# Mutating a nanobody against a Flavobacteriales glycosyltransferase

The target is a Flavobacteriales glycosyltransferase, possibly one domain of it: MTNNKKLLLIFTRNPELGKCKTRLAATIGDKPALAIYTFLLRHTQNITAPLKAAKAVYYSEGIWENDLWDPAIYKKRLQEGEDLGQRMSNAFKEGFAQGYKKIIIIGSDMYDLSTDNLAHAFETLDKDDFVVGPAIDGGYYLLGMTRYAPSLFENKEWGTSSVLKDTLEDIKGERIALLPPKNDIDYYEDLKGIDAFDPFLKK

The starting binder is a nanobody, numbered sequentially along its chain: QVQLQESGGGLVQAGGSLRLSCAASGNISSINMMGWYRQAPGKEREFVAAITGDDITLYADSVKGRFTISRDNAKNTVYLQMNSLKPEDTAVYYCASNGRRYWGQGTQVTVSS

All structures and binding changes here are computed predictions rather than measurements.

## 1. N32I and R101Y

The starting design is our first template. Its N32 rests against target I136, and its R101 forms a salt bridge with target D190. Would the N32I/R101Y variant bind better or worse?

Result: Far worse, by prediction. No reliable binding pose emerges. Losing the charge pair may contribute, but the mutations cannot be separated.

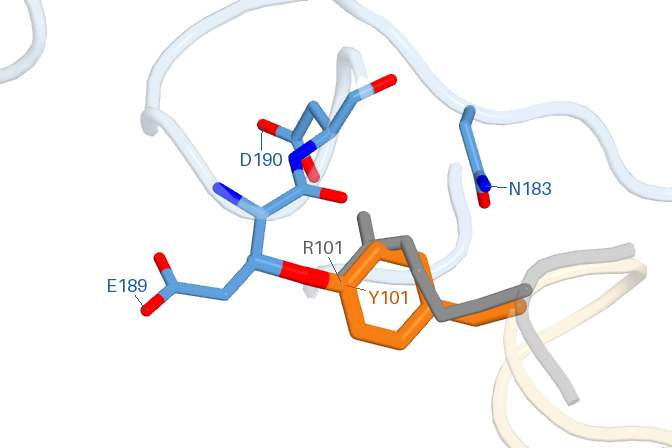
R101Y near target N183, E189 and D190, with the old side chain gray, the new one orange and target residues blue. Only one of the repeated predictions is pictured each time, with dashes for its possible hydrogen bonds; the discussion ignores those that don't recur across predictions.

## 2. N32R and T57L

Binder N32, in the CDR1 loop, contacts target I136, while T57 in CDR2 grazes target L178. How do N32R and T57L change affinity?

Result: They probably raise it greatly, and this variant becomes the template. R32 only brushes target I136 and D137, and L57 still grazes target L178, so the contacts do not explain the predicted gain.

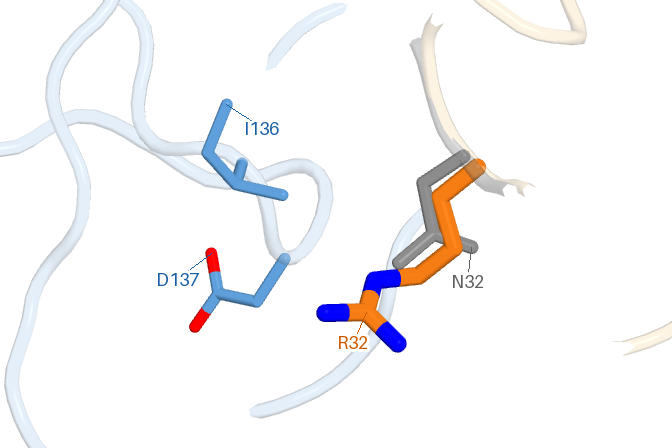
N32R beside target I136 and D137.

## 3. L57V, G99T and R101W

Binder L57 skims target L178. In CDR3, G99 skims target I136 and N183, and R101 pairs with target D190. Do L57V, G99T and R101W make a better binder?

Result: Yes, it is predicted to be better, and all three carry forward. V57 stays peripheral. T99 nestles against target I136, P181, K182 and N183, hydrogen-bonding to the last. W101 covers target I136, Y187, E189 and D190, with a hydrogen bond to D190 and a backbone one to K192. Binder R100 trades a backbone bond with target N183 for packing there, and bonds to target D190's backbone. Fuller CDR3 packing plausibly drives the gain.

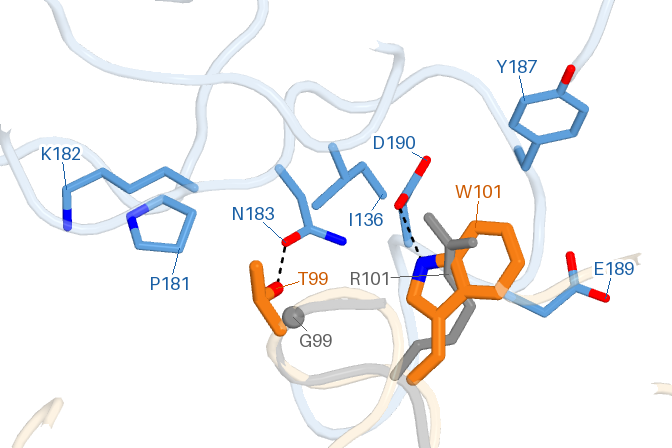
R101W and G99T among target I136, P181, N183, Y187 and D190.

## 4. R32K, I56T and W101R

Binder R32 now leans on target D137, I56 on target helix residues L164, K165 and L168, and W101 on the target surface around Y187. Do R32K, I56T and W101R leave binding unchanged?

Result: No, predicted binding falls sharply. The variant has no dependable pose, perhaps because threonine and arginine replace nonpolar surface with polar groups.

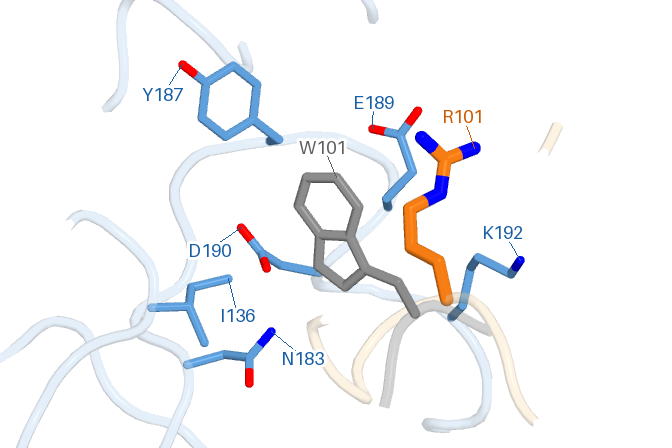
W101R, overlaid on the template's pose, near target I136, Y187 and D190.

## 5. R32M, I56R and R100K

Binder R32 meets target D137, and I56 the target helix. Binder R100 forms a salt bridge with target D112, touches N183 and hydrogen-bonds to the backbone of D190 and K192. Would R32M, I56R and R100K compromise the binder's hold?

Result: Yes, severely, according to the prediction. No convincing complex appears. Arginine may suit the helix's leucines poorly, and lysine keeps R100's charge without its branched hydrogen-bonding group.

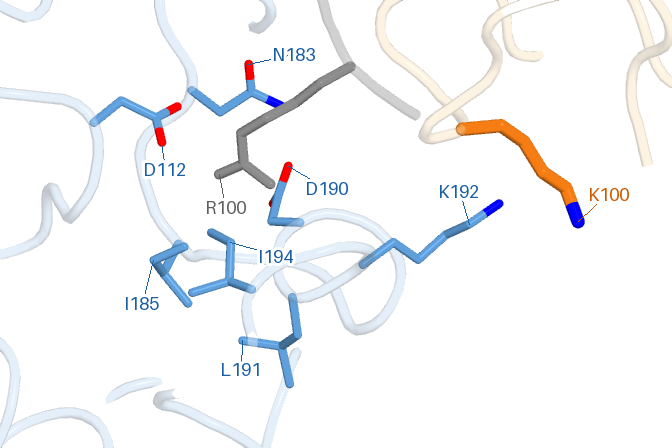
R100K, overlaid on the template's pose, near target D112, D190 and K192.

## 6. I56T and R100V

Binder I56 lies against target L164, K165 and L168, while R100 links target D112 to the target backbone. Are I56T and R100V deleterious?

Result: Yes, they are predicted to be strongly deleterious. T56 merely brushes target K165 and L168, and V100 keeps only target N183. Binder N98 and T99 also lose their hydrogen bonds to N183, suggesting that the disruption spreads along CDR3.

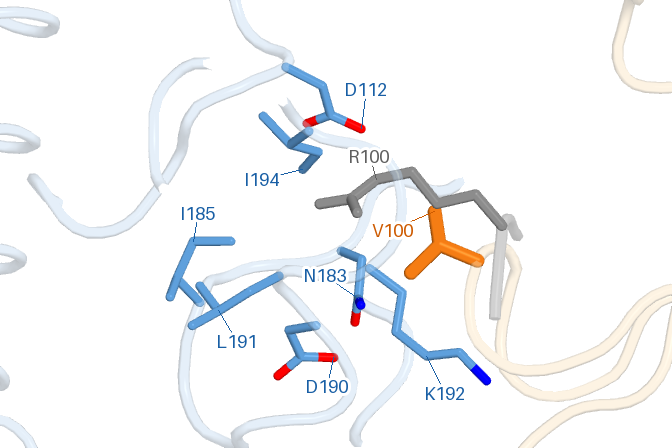
R100V among target D112, N183, D190 and K192.

## 7. R32S and T99I

Binder R32 contacts target D137, and T99 hydrogen-bonds to target N183. Would the R32S/T99I variant bind better or worse than the template?

Result: Worse, in the model. S32 only grazes target I136. I99 keeps threonine's packing partners but has no hydroxyl for the hydrogen bond. Binder N98 and R100 lose bonds to target N183 and D190 respectively, so packing alone may be insufficient here.

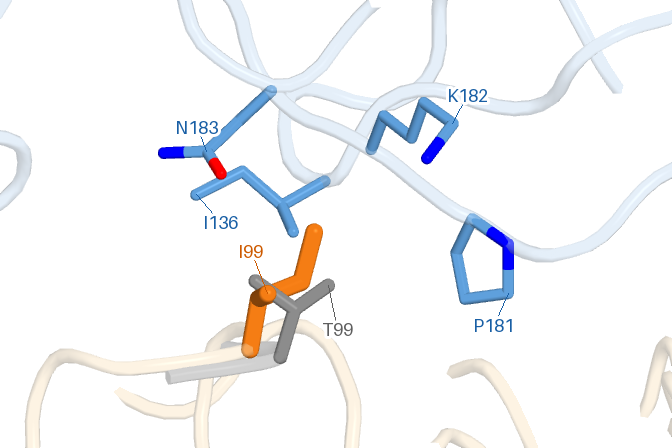
T99I against target I136, P181, K182 and N183.

## 8. I56W, L58R and R100T

Binder I56 sits on the target helix, L58 on target P134, L178 and P181, and R100 pairs with target D112. How do I56W, L58R and R100T change affinity?

Result: They are expected to lower it greatly. The pose is uncertain, but likely problems include crowding at the helix, a charge on a nonpolar patch and a missing salt bridge.

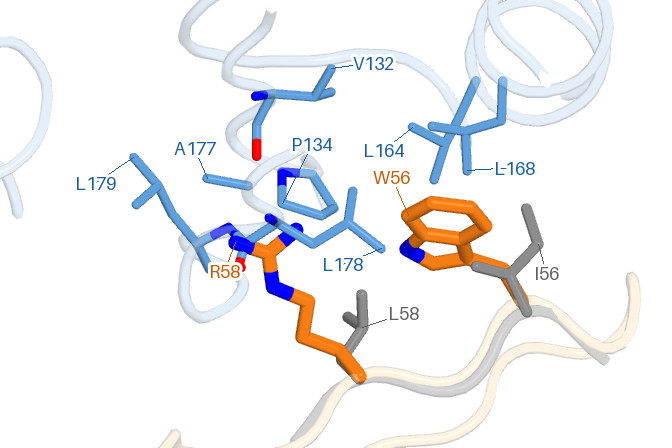
I56W and L58R, overlaid on the template's pose, near target P134, L164, L168 and L178.

## 9. N98L and W101I

Binder N98 touches target I136 and makes a backbone hydrogen bond to N183. Binder W101 spans target I136, Y187, E189 and D190. Is the N98L/W101I variant a better binder?

Result: No, it is predicted to be much poorer, with no trustworthy pose. Leucine might reshape CDR3, or isoleucine's branch near the backbone might fit badly.

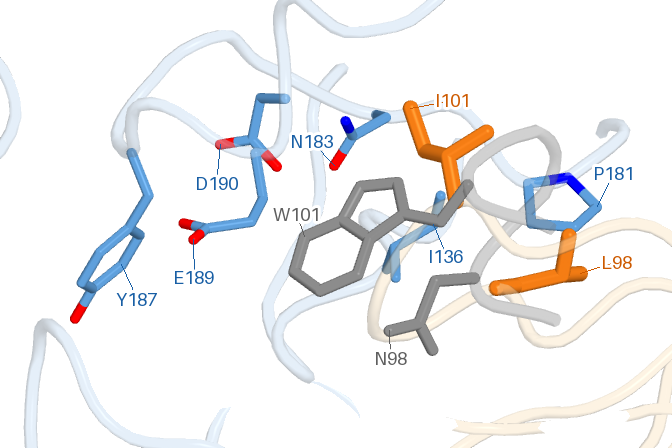
W101I and N98L near target I136, N183, Y187 and D190.

## 10. V57T, N98L and R100Q

Binder V57 hardly reaches target L178, N98 contacts target I136 and N183, and R100 pairs with target D112. Do V57T, N98L and R100Q leave binding unchanged?

Result: No, computed binding drops steeply, and the binder cannot be placed reliably. Neutral glutamine cannot keep the salt bridge, and N98L is again a suspect.

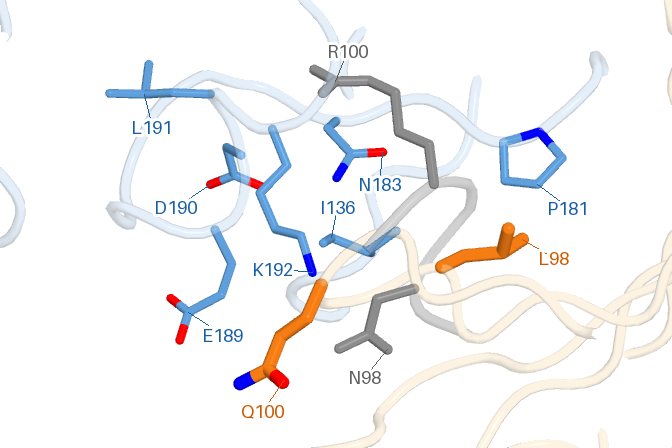
R100Q and N98L, overlaid on the template's pose, near target I136, N183 and D190.

## 11. L58V and W101L

Binder L58 rests on target P134, L178 and P181. Binder W101 covers target I136, Y187 and E189 and bonds to D190 and K192. Would L58V and W101L compromise the hold?

Result: Unlikely; the hold is predicted to tighten, and this becomes the template. V58 keeps target L178 and P181, and binder A50 now meets P181 too. L101 retains target E189 and the backbone bond to K192. Both mutated residues lose partners, so the contacts do not readily explain the gain. Smaller side chains may let the binder settle closer.

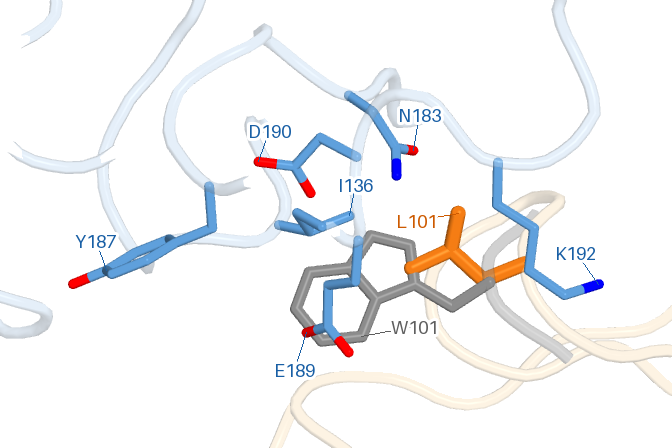
W101L near target I136, Y187, E189 and K192.

## 12. D54E, V58R and R100Y

Binder D54 touches target K165, and V58 target L178 and P181. Binder R100, still paired with target D112, now also reaches I194. Are D54E, V58R and R100Y deleterious?

Result: Yes, heavily so in the prediction, which yields no credible pose. Arginine probably mismatches the nonpolar patch, and tyrosine cannot replace R100's charge.

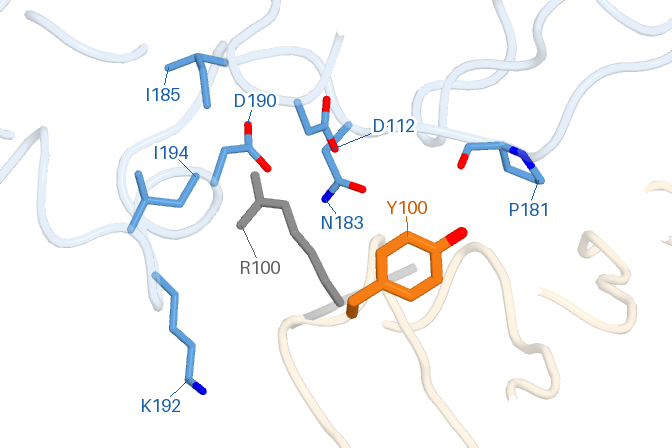
R100Y, overlaid on the template's pose, near target D112, N183 and I194.

## 13. N98D and R100H

Binder N98 contacts target I136 and N183, while R100 bonds to target D112, D190 and K192. Would the N98D/R100H variant bind better or worse?

Result: Far worse, as modelled. D98 keeps target I136 but loses the backbone bond, and H100 scarcely reaches target D112. Binder T99 and L101 lose their hydrogen bonds too. Histidine, shorter and mostly neutral, probably cannot secure the loop.

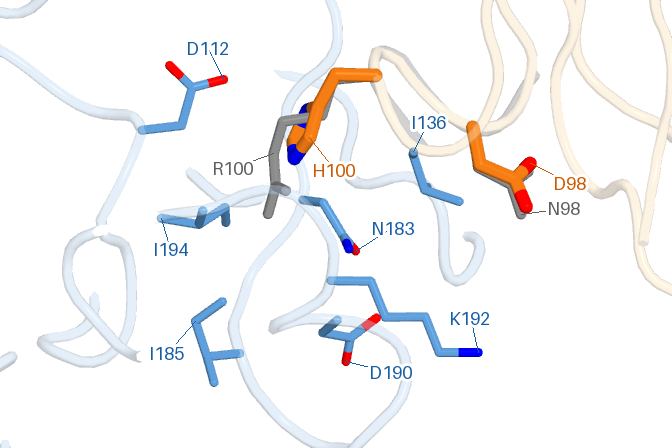
R100H and N98D near target D112, I136 and N183.

## 14. M33L and D54E

Binder M33 lies against target I136 and P181, and D54 against target K165. How do M33L and D54E change affinity?

Result: Predicted affinity stays about the same, and the template is kept. L33 and E54 retain the same partners, as fits swaps that preserve nonpolar character and negative charge.

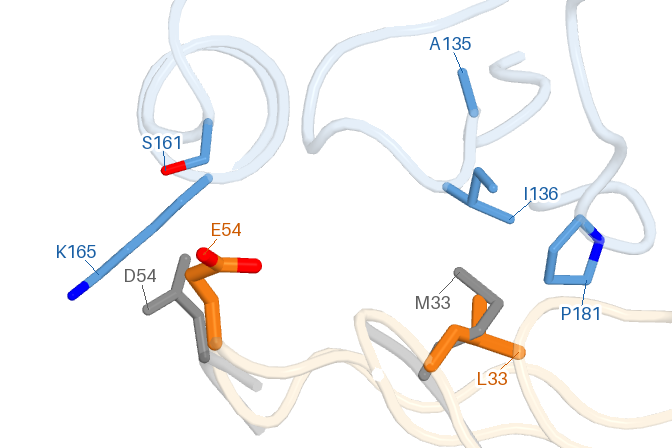
M33L and D54E near target I136, K165 and P181.

## 15. T99S, L101G and Y102I

Binder T99 fits against target I136 and P181 through N183, L101 contacts target E189 and K192, and Y102 leans on that same lysine. Do T99S, L101G and Y102I make a better binder?

Result: No, the prediction is a far poorer one. S99 keeps only target I136, G101 and I102 make no lasting contact, and binder R100 loses its bonds to the target backbone. The trimmed loop probably fills less space and moves more.

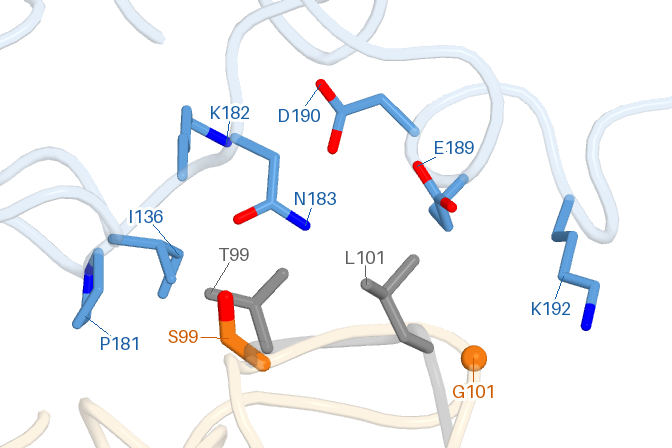
T99S and L101G near target I136, N183, E189 and K192.

## 16. A50I, I56T and V57I

In CDR2, A50 meets target P181, I56 sits on the target helix, and V57 skims target L178. Do A50I, I56T and V57I leave binding unchanged?

Result: No, modelled binding goes down greatly, leaving no clear pose. I50 may be too bulky beside the proline, and T56 may cover the helix's leucines poorly.

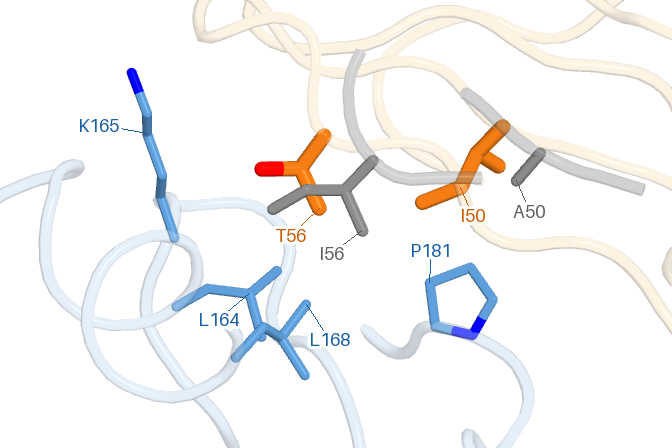
I56T and A50I near target L164, K165, L168 and P181.

## 17. R32V, A50I and R100I

In this template, binder R32 rests on target I136, A50 on target P181, and R100 pairs with target D112. Would R32V, A50I and R100I compromise the hold?

Result: Yes, a much weaker hold is expected. The pose is unresolved, but I100 cannot make arginine's polar bonds, and I50 may again cause crowding.

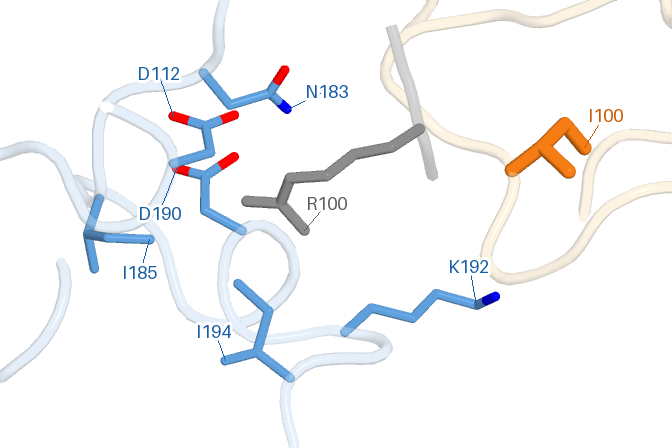
R100I, overlaid on the template's pose, near target D112, D190 and K192.

## 18. R100M and L101F

Binder R100 bonds to target D112, D190 and K192, while L101 contacts target E189 and K192. Are R100M and L101F deleterious?

Result: Yes, the computed loss is large. M100 finds no stable partner, F101 only brushes target N183, D190 and K192, and binder T99 loses its hydrogen bond. A long side chain without charge appears insufficient at position 100.

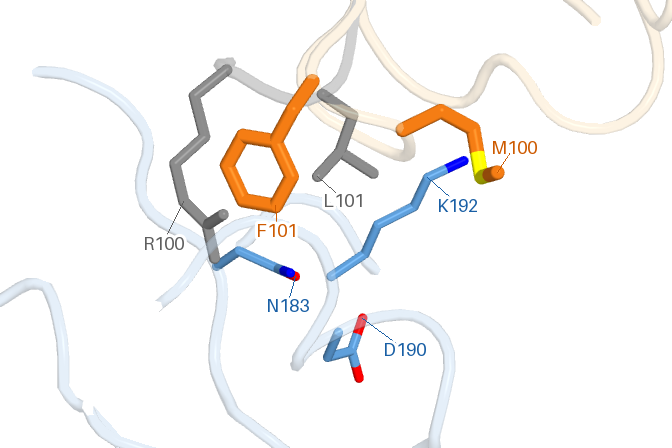
R100M and L101F near target N183, D190 and K192, with the template overlaid on the new pose.

## What this target wants

Variant 11 is the best design, with a confidently modelled interface and far better predicted binding than the start. It carries N32R, T57V, L58V, G99T and R101L.

Its sequence is: QVQLQESGGGLVQAGGSLRLSCAASGNISSIRMMGWYRQAPGKEREFVAAITGDDIVVYADSVKGRFTISRDNAKNTVYLQMNSLKPEDTAVYYCASNTRLYWGQGTQVTVSS

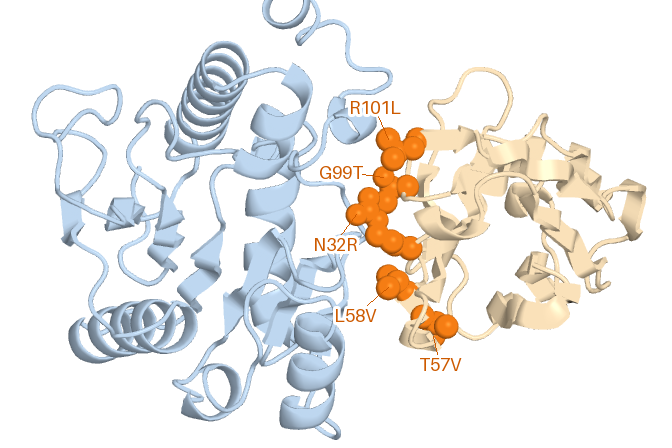
The final complex, with the target pale blue, the binder pale orange and side chains that differ from the start as orange spheres.

The predictions favor a polar network in the binder's CDR3. N98 makes a backbone bond to target N183, T99 combines packing with a hydrogen bond there, and R100 reaches target D112 and the backbone of D190 and K192. Every variant replacing N98 or R100 fares far worse, though each carries other mutations too. At binder position 101, leucine and tryptophan both appear in improved variants, but other nonpolar residues appear in much poorer ones.

They also favor modest nonpolar side chains on the target's nonpolar patches: binder I56 against target L164 and L168, A50 and V58 around target P181, and methionine or leucine at 33 against target I136. Binder F47 adds contact with target P180 and P181, and either acidic residue seems acceptable at binder 54. Binder R32 arrives with the largest gain, although its role is unclear.

The predictions argue against removing the binder's R100, trimming its CDR3 side chains together, adding bulk at 50, or putting polar or bulky residues at 56 and 58.